The binder covers a largely helical surface on a bacterial ABC transporter ATPase, or on one domain of it. Leucine, valine and aromatic side chains line the middle of this surface, with charged and polar groups around the rim. The binder is a 79-residue minibinder that meets it mainly through its second and third helices. All structures and outcomes here, binding included, are computational predictions, and none has been measured at the bench.

Target sequence: MNYKELPDHSRVWIYQSSRELSDKELTHIQQLGQHFIDNWATHGKALKASLDVFHKRFIVLFADEMAVKASGCSIDSSVHFFKELEGVFDIQLFDRMQIAFKDPSTGEITTKAMHQLVEEVEKGELPNDLKIFNNLVDTKEEFENKWEVPLMESWLAQSLQNTKS

Starting binder sequence: SEELREMLREGRELLPHMDDEEAARFYFRFSKRARRIRRRMRAAEGELSGEEAEELEDLYYEVLDILFYLYFRMMRAQQ

Predicted structure:
């Protein structure tokens, strides 16, 4: 199932890779993801879900929880799958302290630790209109409309608005 | 690459004959080996020619096919 076929209220989980994934890696992860989705269930009921990869870096899981709600065991199952991917591809998928953004000089997506990003913006080394990825979005609607946002419209804006630089 | 070919031979010989308990034990052993090999492949990445690296990567993905067949078999057995 393509994620675009799921309703706007669908729950979203975003897993950000520590590095850009190669074309071969993308192909294999998408195939494995489809197999995971085909086997993902709660109390014997298949979840209405999709797993898609964006920007060669974000593995994103969608589920229509109004159709079938994921149980704690089903959520644990998804976490186990992503942990296995971490090991066999030698990547990190659970590092919440790394902020992904579009490099203004290249347009390519890269990451920095949150404190480094804030410091570089405060020093003028990065612009304050930098486009960042808010991986804390919860729904497909938020993913489509509020995932990639200007820095000053993000949760980091408060830290920057308190400075005079 | 010899270790990867050994894993492939072993997996192909044993998979048709395993019950679920045997498959689970085989999965955990196989996963541990695969992870160790991947770390070594990543550490040695700059030491191989493009052709050598591609061949090694292709073998690794064949190993992953066996590993994830076992993974999803275990996942289905829990349901």
């Amino acid at each position: 199932m393509n994620y675009k076929e799921l309703p706007d209220h669908s729950r979203v989980w975003i897993y950000q890779s520590s590095r850009e994934l190669s074309d071969k890696e993308l192909t294999h992860i998408q195939q494995l993801g489809q197999h995971f989705i085909d086997n993902w269930a709660t109390h014997g009921k298949a979840l209405k879900a999709s797993l898609d990869v964006f920007h060669k870096r974000f593995i994103v899981l969608f589920a229509d929880e109004m159709a079938v709600k994921a149980s704690g065991c089903s959520i644990d199952s998804s976490v186990h799958f992503f942990k296995e991917l971490e090991g066999v591809f030698d990547i990190q998928l659970f590092d919440r302290m790394q902020i992904a953004f579009k490099d203004p000089s290249t347009g390519e997506i890269t990451t920095k630790a949150m404190h480094q990003l804030v410091e570089e913006v405060e020093k003028g080394e990065l612009p304050n209109d930098l486009k960042i990825f808010n991986n804390l979005v919860d729904t497909k609607e938020e993913f489509e409309n509020k995932w990639e946002v200007p820095l000053m419209e993000s949760w980091l804006a408060q830290s920057l608005q308190n400075t005079k630089s | 690459s010899e270790e990867l070919r050994e894993m492939l031979r072993e997996g192909r010989e044993l998979l048709p004959h395993m019950d679920d308990e045997e498959a689970a034990r085989f999965y955990f052993r196989f996963s541990k080996r695969a992870r160790r090999i991947r770390r070594r492949m990543r550490a040695a990445e700059g030491e191989l020619s493009g052709e050598e690296a591609e061949e090694l990567e292709d073998l690794y993905y064949e190993v992953l096919d066996i590993l994830f067949y076992l993974y999803f078999r275990m996942m289905r057995a829990q349901q």

In the starting model, binder helix 3 runs from the target's Lys24, past Leu32, Phe81 and Val88, to Asn39 and Trp40. Helix 2 lies alongside, near the target's Glu84 and Arg19. Each trial swaps binder residues in the current lead, initially the starting design, and is judged against that lead.

Trial 1 changes Glu57 to Gly, Leu67 to Met and Arg76 to Ile, all in helix 3. Glu57 sits near the like charge of target Glu25, Leu67 grazes target Glu84 and Val88, and Arg76 rests against and hydrogen-bonds to target Asn39. The variant underperforms in silico by a wide margin. Gly57 has no lasting contact, Met67 packs against Val88, and Ile76 touches Asn39 without the hydrogen bond. That lost bond or glycine's tendency to loosen a helix could be responsible, but the swaps cannot be separated.

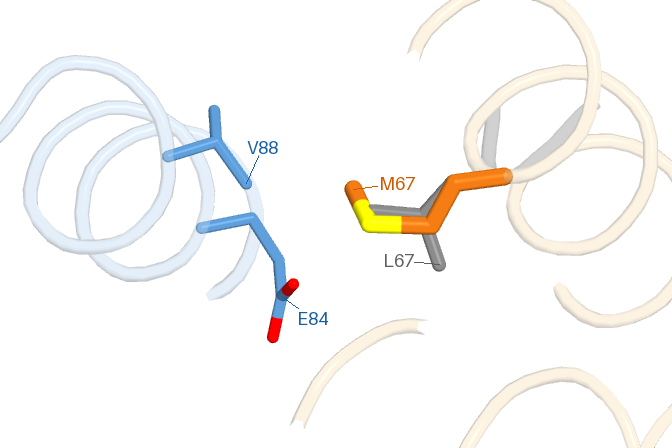
Leu67 to Met beside target Glu84 and Val88, with the old side chain gray, the new one orange and target residues blue. These views use one predicted model apiece and draw its polar contacts as dashes; the text counts only contacts that most of the models share.

Trial 2 combines Arg38 to Lys in helix 2 with Glu57 to Leu and Asp58 to Asn. Arg38 forms a salt bridge with target Glu25 and lies near target Arg19, Glu57 also neighbors Glu25, and Asp58 pairs with target Lys24. In silico, the combination badly underperforms the current lead. The model cannot place it reliably, so no new contacts can be read. Removing two acidic groups may upset the charge pattern at this end of the site.

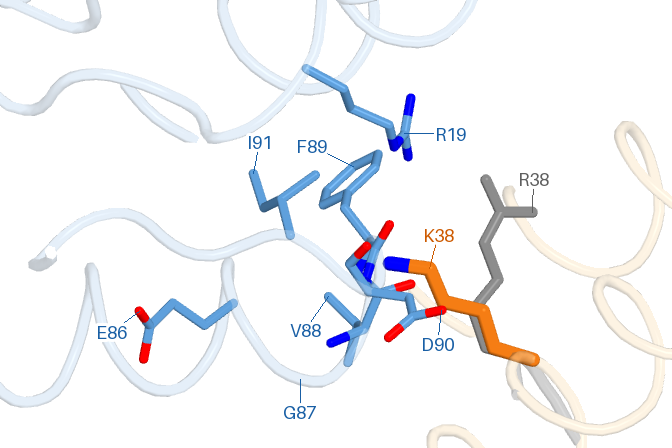
Arg38 to Lys, laid onto the earlier design's pose, near target Arg19 and the stretch from Glu86 to Ile91.

Trial 3 makes a single swap in helix 3, Tyr71 to Phe. The tyrosine lies against target Phe81 and hydrogen-bonds to its backbone. This design outperforms the start in silico and becomes the current lead. Phe71 packs against both His80 and Phe81 of the target, while binder Arg35 gains a hydrogen bond to the target's Lys83 backbone and binder Leu67 settles against Glu84. Shedding the hydroxyl probably lets the ring seat better among these aromatic neighbors, more than repaying its lost bond.

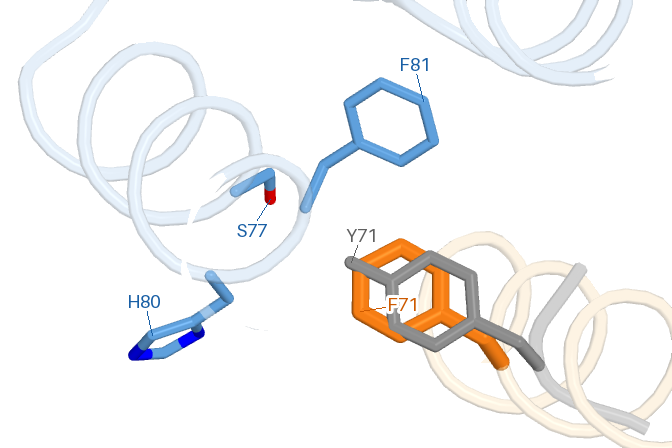
Tyr71 to Phe with target Ser77, His80 and Phe81.

In trial 4, the swaps are Arg35 to Ala, Phe68 to Leu and Met75 to Lys. Arg35, in helix 2, forms a salt bridge with target Glu84, bonds to the Lys83 backbone and touches Gly87 and Val88. Phe68 nestles among target Leu32, Phe81, Glu84, Leu85 and Val88, and Met75 lies against Phe36, Asn39, Trp40 and Ser77. The result underperforms heavily in silico, and its position on the target is uncertain. A smaller side chain at 68 and a charge beside aromatic rings at 75 are both plausible causes.

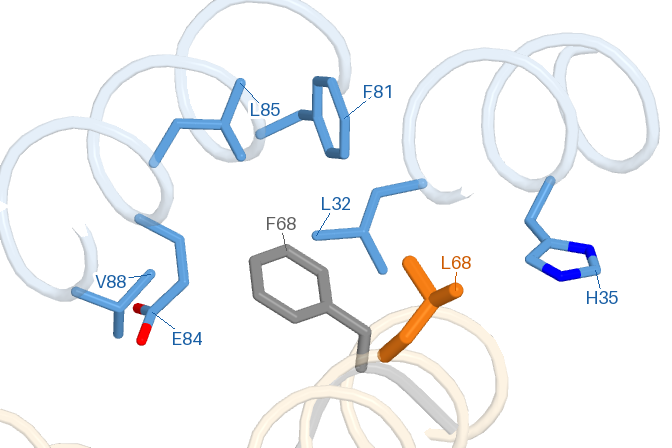
Phe68 to Leu, superimposed on the earlier design's pose, among target Leu32, His35, Phe81, Glu84, Leu85 and Val88.

Trial 5 alters helix 3 with Glu54 to Leu, Asp65 to Asn and Leu67 to Thr. The original residues respectively pair with target Lys24, hydrogen-bond to His28 and pack against Glu84. Together the swaps underperform sharply in silico. Leu54 and Asn65 find no regular partner, and Thr67 only brushes Glu84 and Val88. Binder Arg76 also lets go of Asn39, and Arg35 loses its bond to Lys83. Such scattered losses suggest that the helix sits less snugly, though no single swap can be blamed.

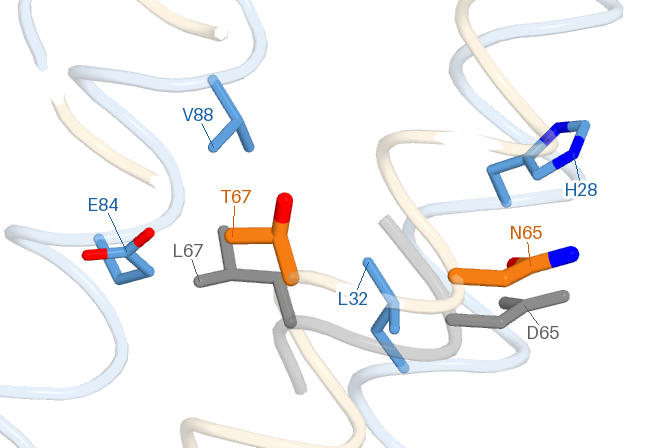
Leu67 to Thr and Asp65 to Asn with target His28, Leu32, Glu84 and Val88.

Trial 6 changes only Phe68 to Lys, replacing the ring held among target Leu32, Phe81, Glu84, Leu85 and Val88. The lysine variant greatly underperforms in silico, and no dependable binding arrangement emerges. Although Glu84 offers an opposite charge, the pocket is mostly nonpolar. A thin, charged chain probably fills it poorly and is costly to remove from water.

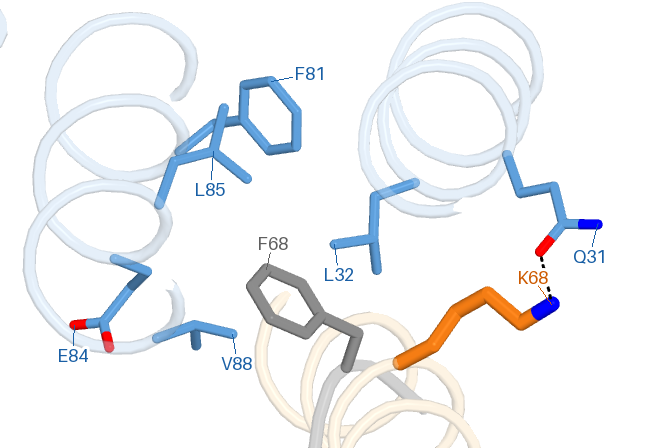
Phe68 to Lys amid target Gln31, Leu32, Phe81, Glu84, Leu85 and Val88.

Trial 7 lengthens an acidic side chain with Asp58 to Glu, at a position that forms a salt bridge with target Lys24. The variant roughly matches the current lead in silico and is not carried forward. Glu58 keeps no consistent target contact, so this particular bridge seems dispensable when the charge is retained, perhaps because it is exposed to water.

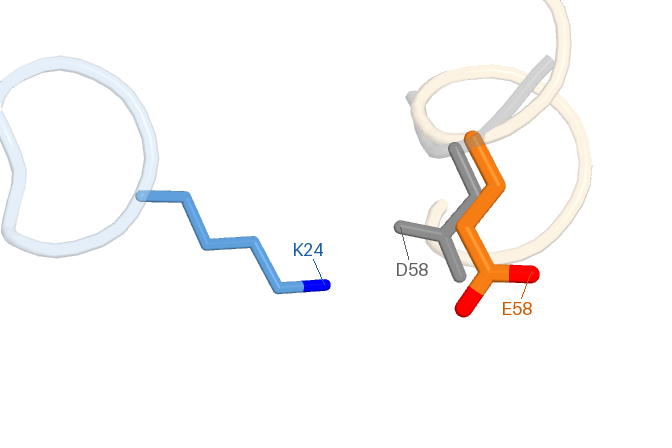
Asp58 to Glu beside target Lys24.

Trial 8 swaps Phe68 to Tyr, adding a hydroxyl to the ring that contacts target Leu32, Phe81, Glu84, Leu85 and Val88. In silico, it underperforms by a large margin. Tyr68 still touches Leu32, Phe81 and Glu84 and hydrogen-bonds to the Leu85 backbone, but no longer packs against Leu85 or Val88. Binder Arg35 loses its bond to Lys83 as well. The hydroxyl likely displaces the ring, and the new bond does not make up for the poorer fit.

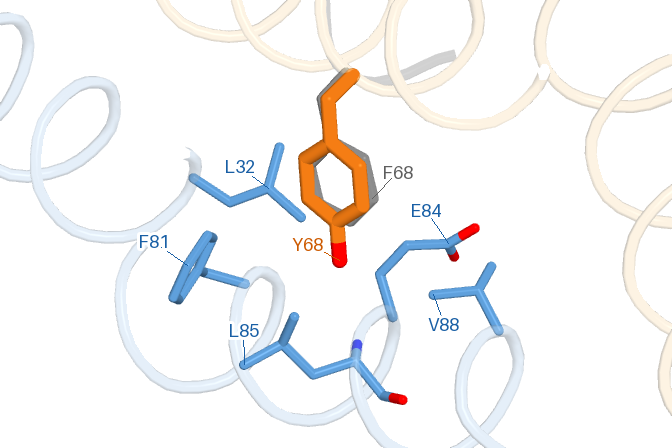
Phe68 to Tyr among target Leu32, Phe81, Glu84, Leu85 and Val88.

The swap in trial 9 is Tyr60 to Glu, in helix 3, where the tyrosine hydrogen-bonds to the backbone of target Val88. This design substantially underperforms in silico. Glu60 makes no sustained contact. Binder Phe71 gains a contact with target Glu84, but Leu67 leaves that residue, Met75 leaves Asn39, and Arg35 loses its Lys83 bond. A normally charged glutamate cannot donate a hydrogen bond to a backbone carbonyl, and it probably suits the nonpolar surroundings less well than a ring.

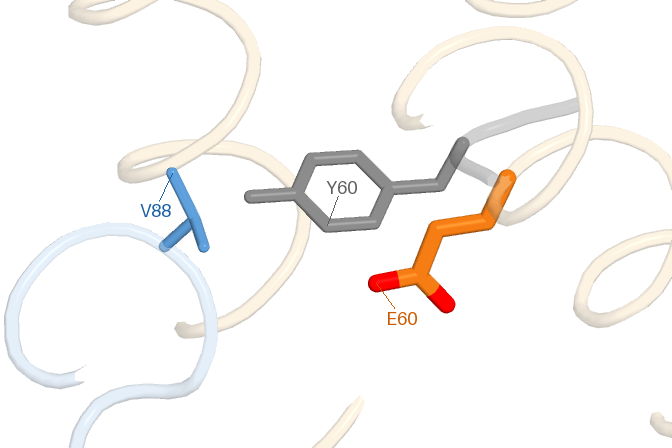
Tyr60 to Glu next to target Val88.

Trial 10 tests Phe68 to Ile, again in the pocket formed by target Leu32, Phe81, Glu84, Leu85 and Val88. The design severely underperforms in silico and cannot be positioned with confidence. Isoleucine is nonpolar but short and branched, which suggests that the pocket needs the reach and flat shape of phenylalanine as well as its hydrophobicity.

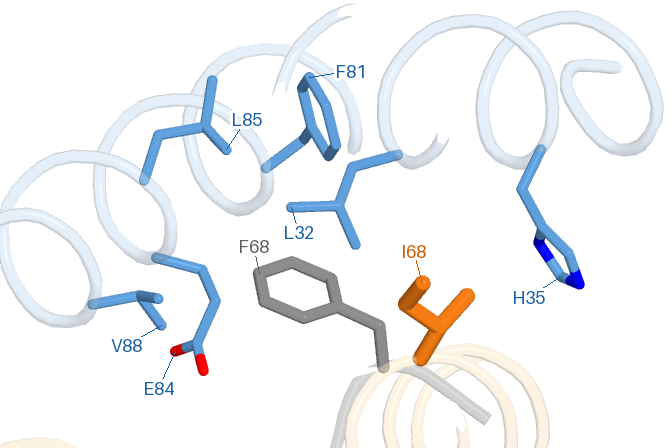
Phe68 to Ile with target Leu32, His35, Phe81, Glu84, Leu85 and Val88.

Trial 11 brings together Phe26 to Tyr, Phe30 to Leu and Tyr61 to Phe. The first two positions, in helix 2, have no regular target contact, while Tyr61 in helix 3 lies against target Lys24 and His28. The variant outperforms the current lead in silico and replaces it, with all three swaps carried forward. Tyr26 and Leu30 stay clear of the target, and Phe61 adds Glu25 and Phe89 to the tyrosine's contacts. Closer packing of this ring is a reasonable explanation, but the other swaps may contribute through the binder's own fold.

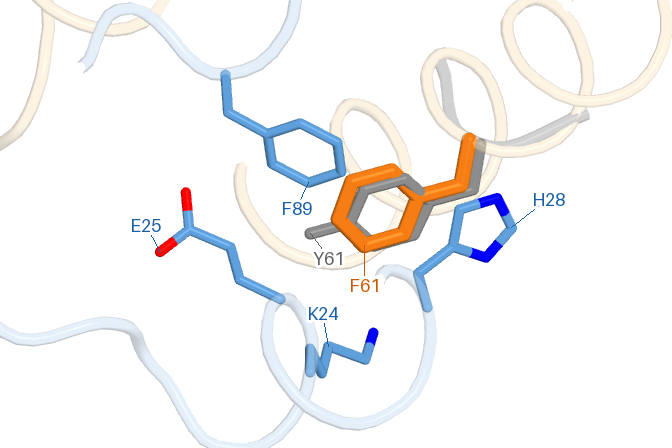
Tyr61 to Phe with target Lys24, Glu25, His28 and Phe89.

Trial 12 changes Ala34 to His in helix 2, where the small alanine just reaches target Val88. The swap underperforms considerably in silico. His34 gains no stable contact. Binder Ser31 loses its hydrogen bond to target Glu84, and Arg35 loses its hold on Lys83 and Val88. Meanwhile, Glu57 forms a salt bridge with target Lys24 and Phe71 touches Glu84. The bulkier side chain may push helix 2 away and tilt the binder.

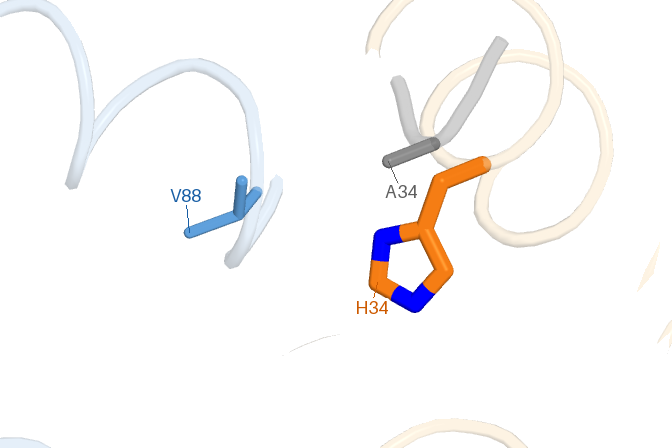
Ala34 to His near target Val88.

Trial 13 combines Tyr60 to Ile, Phe61 to Trp and Phe68 to Trp. Tyr60 packs against target Val88 and bonds to its backbone, Phe61 touches Lys24, Glu25, His28 and Phe89, and Phe68 fills the pocket between Leu32 and Val88. The variant underperforms drastically in silico, leaving no trustworthy model of the complex. Either tryptophan could be too large, and isoleucine cannot supply the tyrosine's hydrogen bond.

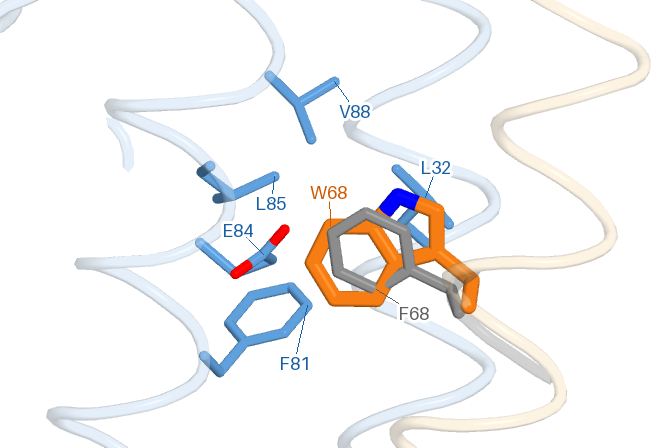
Phe68 to Trp among target Leu32, Phe81, Glu84, Leu85 and Val88.

Trial 14 makes the swaps Phe68 to Tyr, Phe72 to Met and Gln79 to Ser. Phe68 occupies its central pocket, Phe72 lies against target His35, Phe36, Asn39 and Phe81, and the terminal Gln79 hydrogen-bonds to the Asn39 backbone. In silico, this set greatly underperforms the current lead, and its placement is unresolved. Tyr68 was already damaging alone, so little can be inferred about the other two swaps.

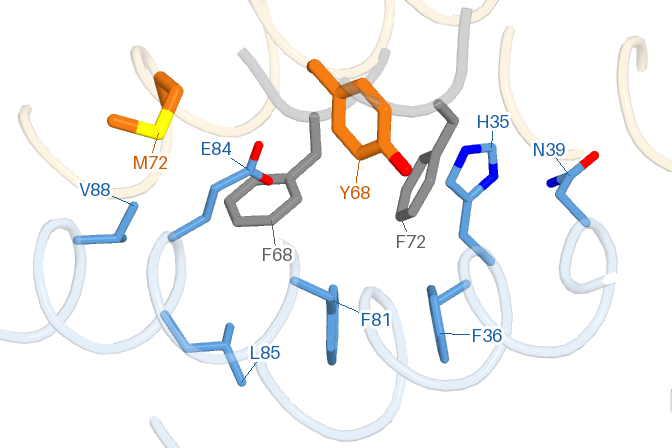
Phe68 to Tyr and Phe72 to Met with target His35, Phe36, Asn39, Phe81, Glu84, Leu85 and Val88.

Trial 15 swaps Glu57 to Phe, removing a negative charge that sits close to target Glu25. The design underperforms by a wide margin in silico and has no reliable modelled position. The old contacts do not explain this, since relieving a repulsion might be expected to help. Every variant lacking Glu57 has fared poorly, so the glutamate may suit this polar rim, where target Lys24 is also within reach.

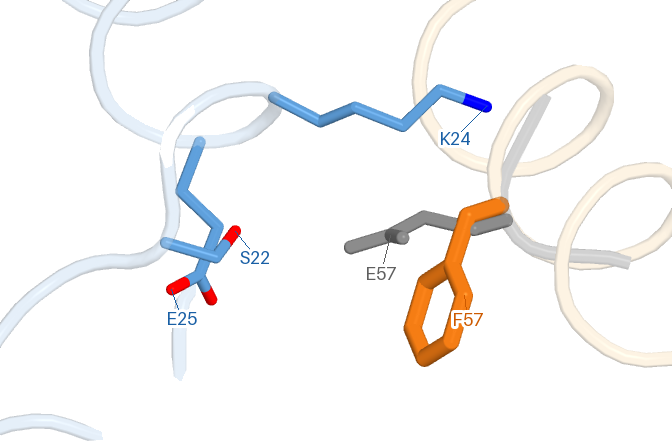
Glu57 to Phe, overlaid on the earlier design's pose, near target Ser22, Lys24 and Glu25.

Trial 16 introduces Tyr27 to Asn, Phe61 to Tyr and Met75 to Val. Tyr27, in helix 2, packs against and hydrogen-bonds to target Glu84. Phe61 contacts target Lys24, Glu25, His28 and Phe89, and Met75 contacts Phe36, Asn39, Trp40 and Ser77. The combination strongly underperforms in silico. Asn27 no longer holds the target, Tyr61 misses Phe89, and Val75 retains only Ser77. Binder Glu57 now touches Lys24, but Arg35, Leu67 and Phe72 each give up a contact. The shorter side chains at 27 and 75 probably leave gaps, though neither is tested alone.

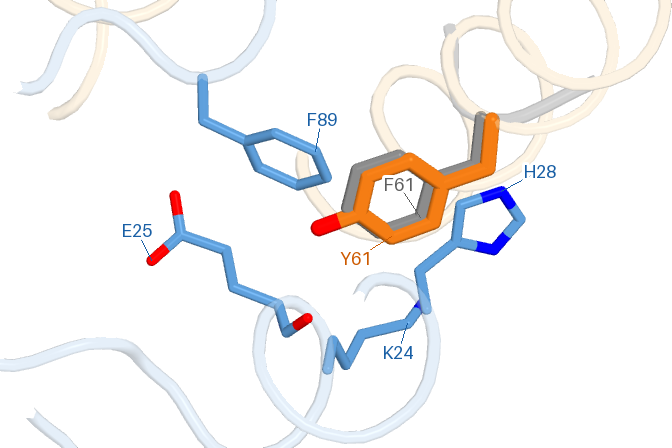
Phe61 to Tyr beside target Lys24, Glu25, His28 and Phe89.

In trial 17, the swap is Arg35 to Gln. The arginine forms a salt bridge with target Glu84, bonds to the Lys83 backbone and rests on Gly87 and Val88. The variant performs about as well in silico as the current lead, which stays in place. Gln35 keeps the packing but neither polar interaction, while binder Arg42 gains a hydrogen bond to the backbone of target Asp90. The charge at 35 therefore appears optional, although the new bond may partly compensate.

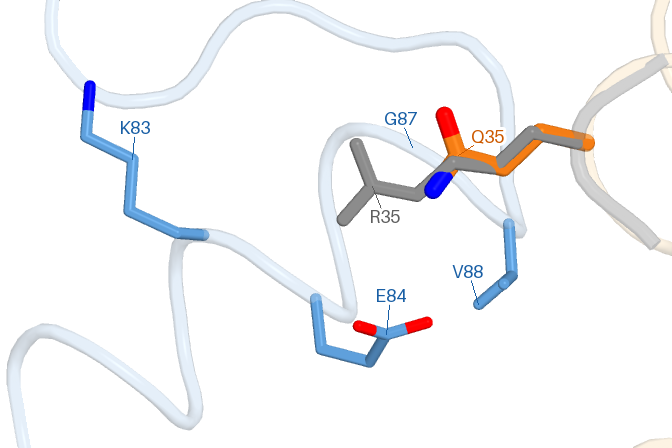
Arg35 to Gln with target Lys83, Glu84, Gly87 and Val88.

Trial 18 combines Arg35 to Lys, Phe71 to Ser and Met75 to Phe. Arg35 spans target Lys83, Glu84, Gly87 and Val88, Phe71 lies against His80 and Phe81, and Met75 meets Phe36, Asn39, Trp40 and Ser77. The design underperforms heavily in silico, and the model finds no convincing placement. Since position 35 tolerates glutamine, suspicion falls mainly on the ring lost at 71 or the rigid ring added at 75.

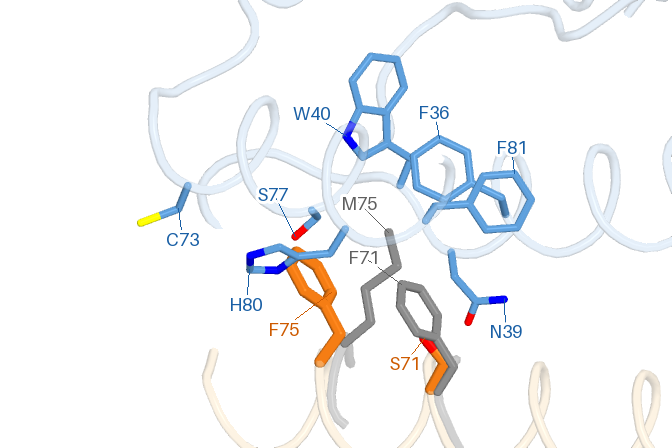
Met75 to Phe and Phe71 to Ser, laid onto the earlier design's pose, with target Phe36, Asn39, Trp40, Cys73, Ser77, His80 and Phe81.

The best design overall comes from trial 11 and carries Phe26 to Tyr, Phe30 to Leu, Tyr61 to Phe and Tyr71 to Phe. It outperforms the start in silico, and its interface is predicted with confidence.

Final binder sequence: SEELREMLREGRELLPHMDDEEAARYYFRLSKRARRIRRRMRAAEGELSGEEAEELEDLYFEVLDILFYLFFRMMRAQQ

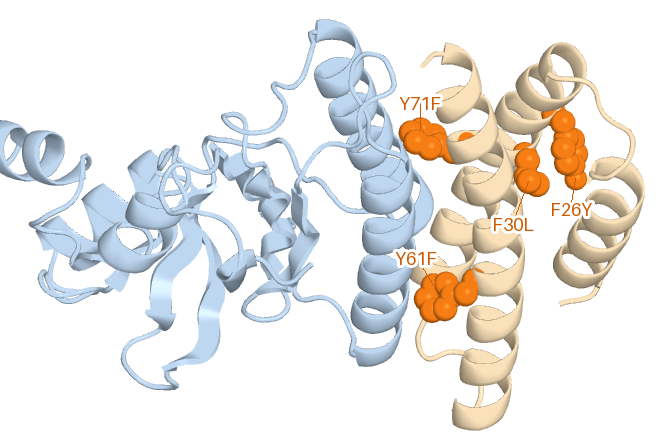
The final complex, with the target pale blue, the binder pale orange and the side chains that differ from the start as orange spheres.

For this target, the predictions favor a closely fitted nonpolar stripe along binder helix 3. Its center is Phe68, set among target Leu32, Phe81, Leu85 and Val88, where tyrosine, lysine and isoleucine are each strongly disfavored. Phenylalanine is also preferred to tyrosine at 71, against target His80 and Phe81, and possibly at 61, near His28 and Phe89. Leu64, Phe72 and the long, flexible Met75 complete the modelled stripe, though none is tested alone.

At the margins, the predictions favor Tyr60 for its bond to the target's Val88 backbone, a small residue at 34, and glutamate at 57. Binder Tyr27 and Ser31 bond to target Glu84, Asp65 to His28 and Arg76 to Asn39, and losing these bonds accompanies poorer designs without being shown to cause them. The salt bridges from positions 35 and 58 look negotiable. The changes to avoid are a charge, hydroxyl or different shape in the central pocket, added bulk where helix 2 approaches Val88, and removal of a rim charge merely because it looks repulsive.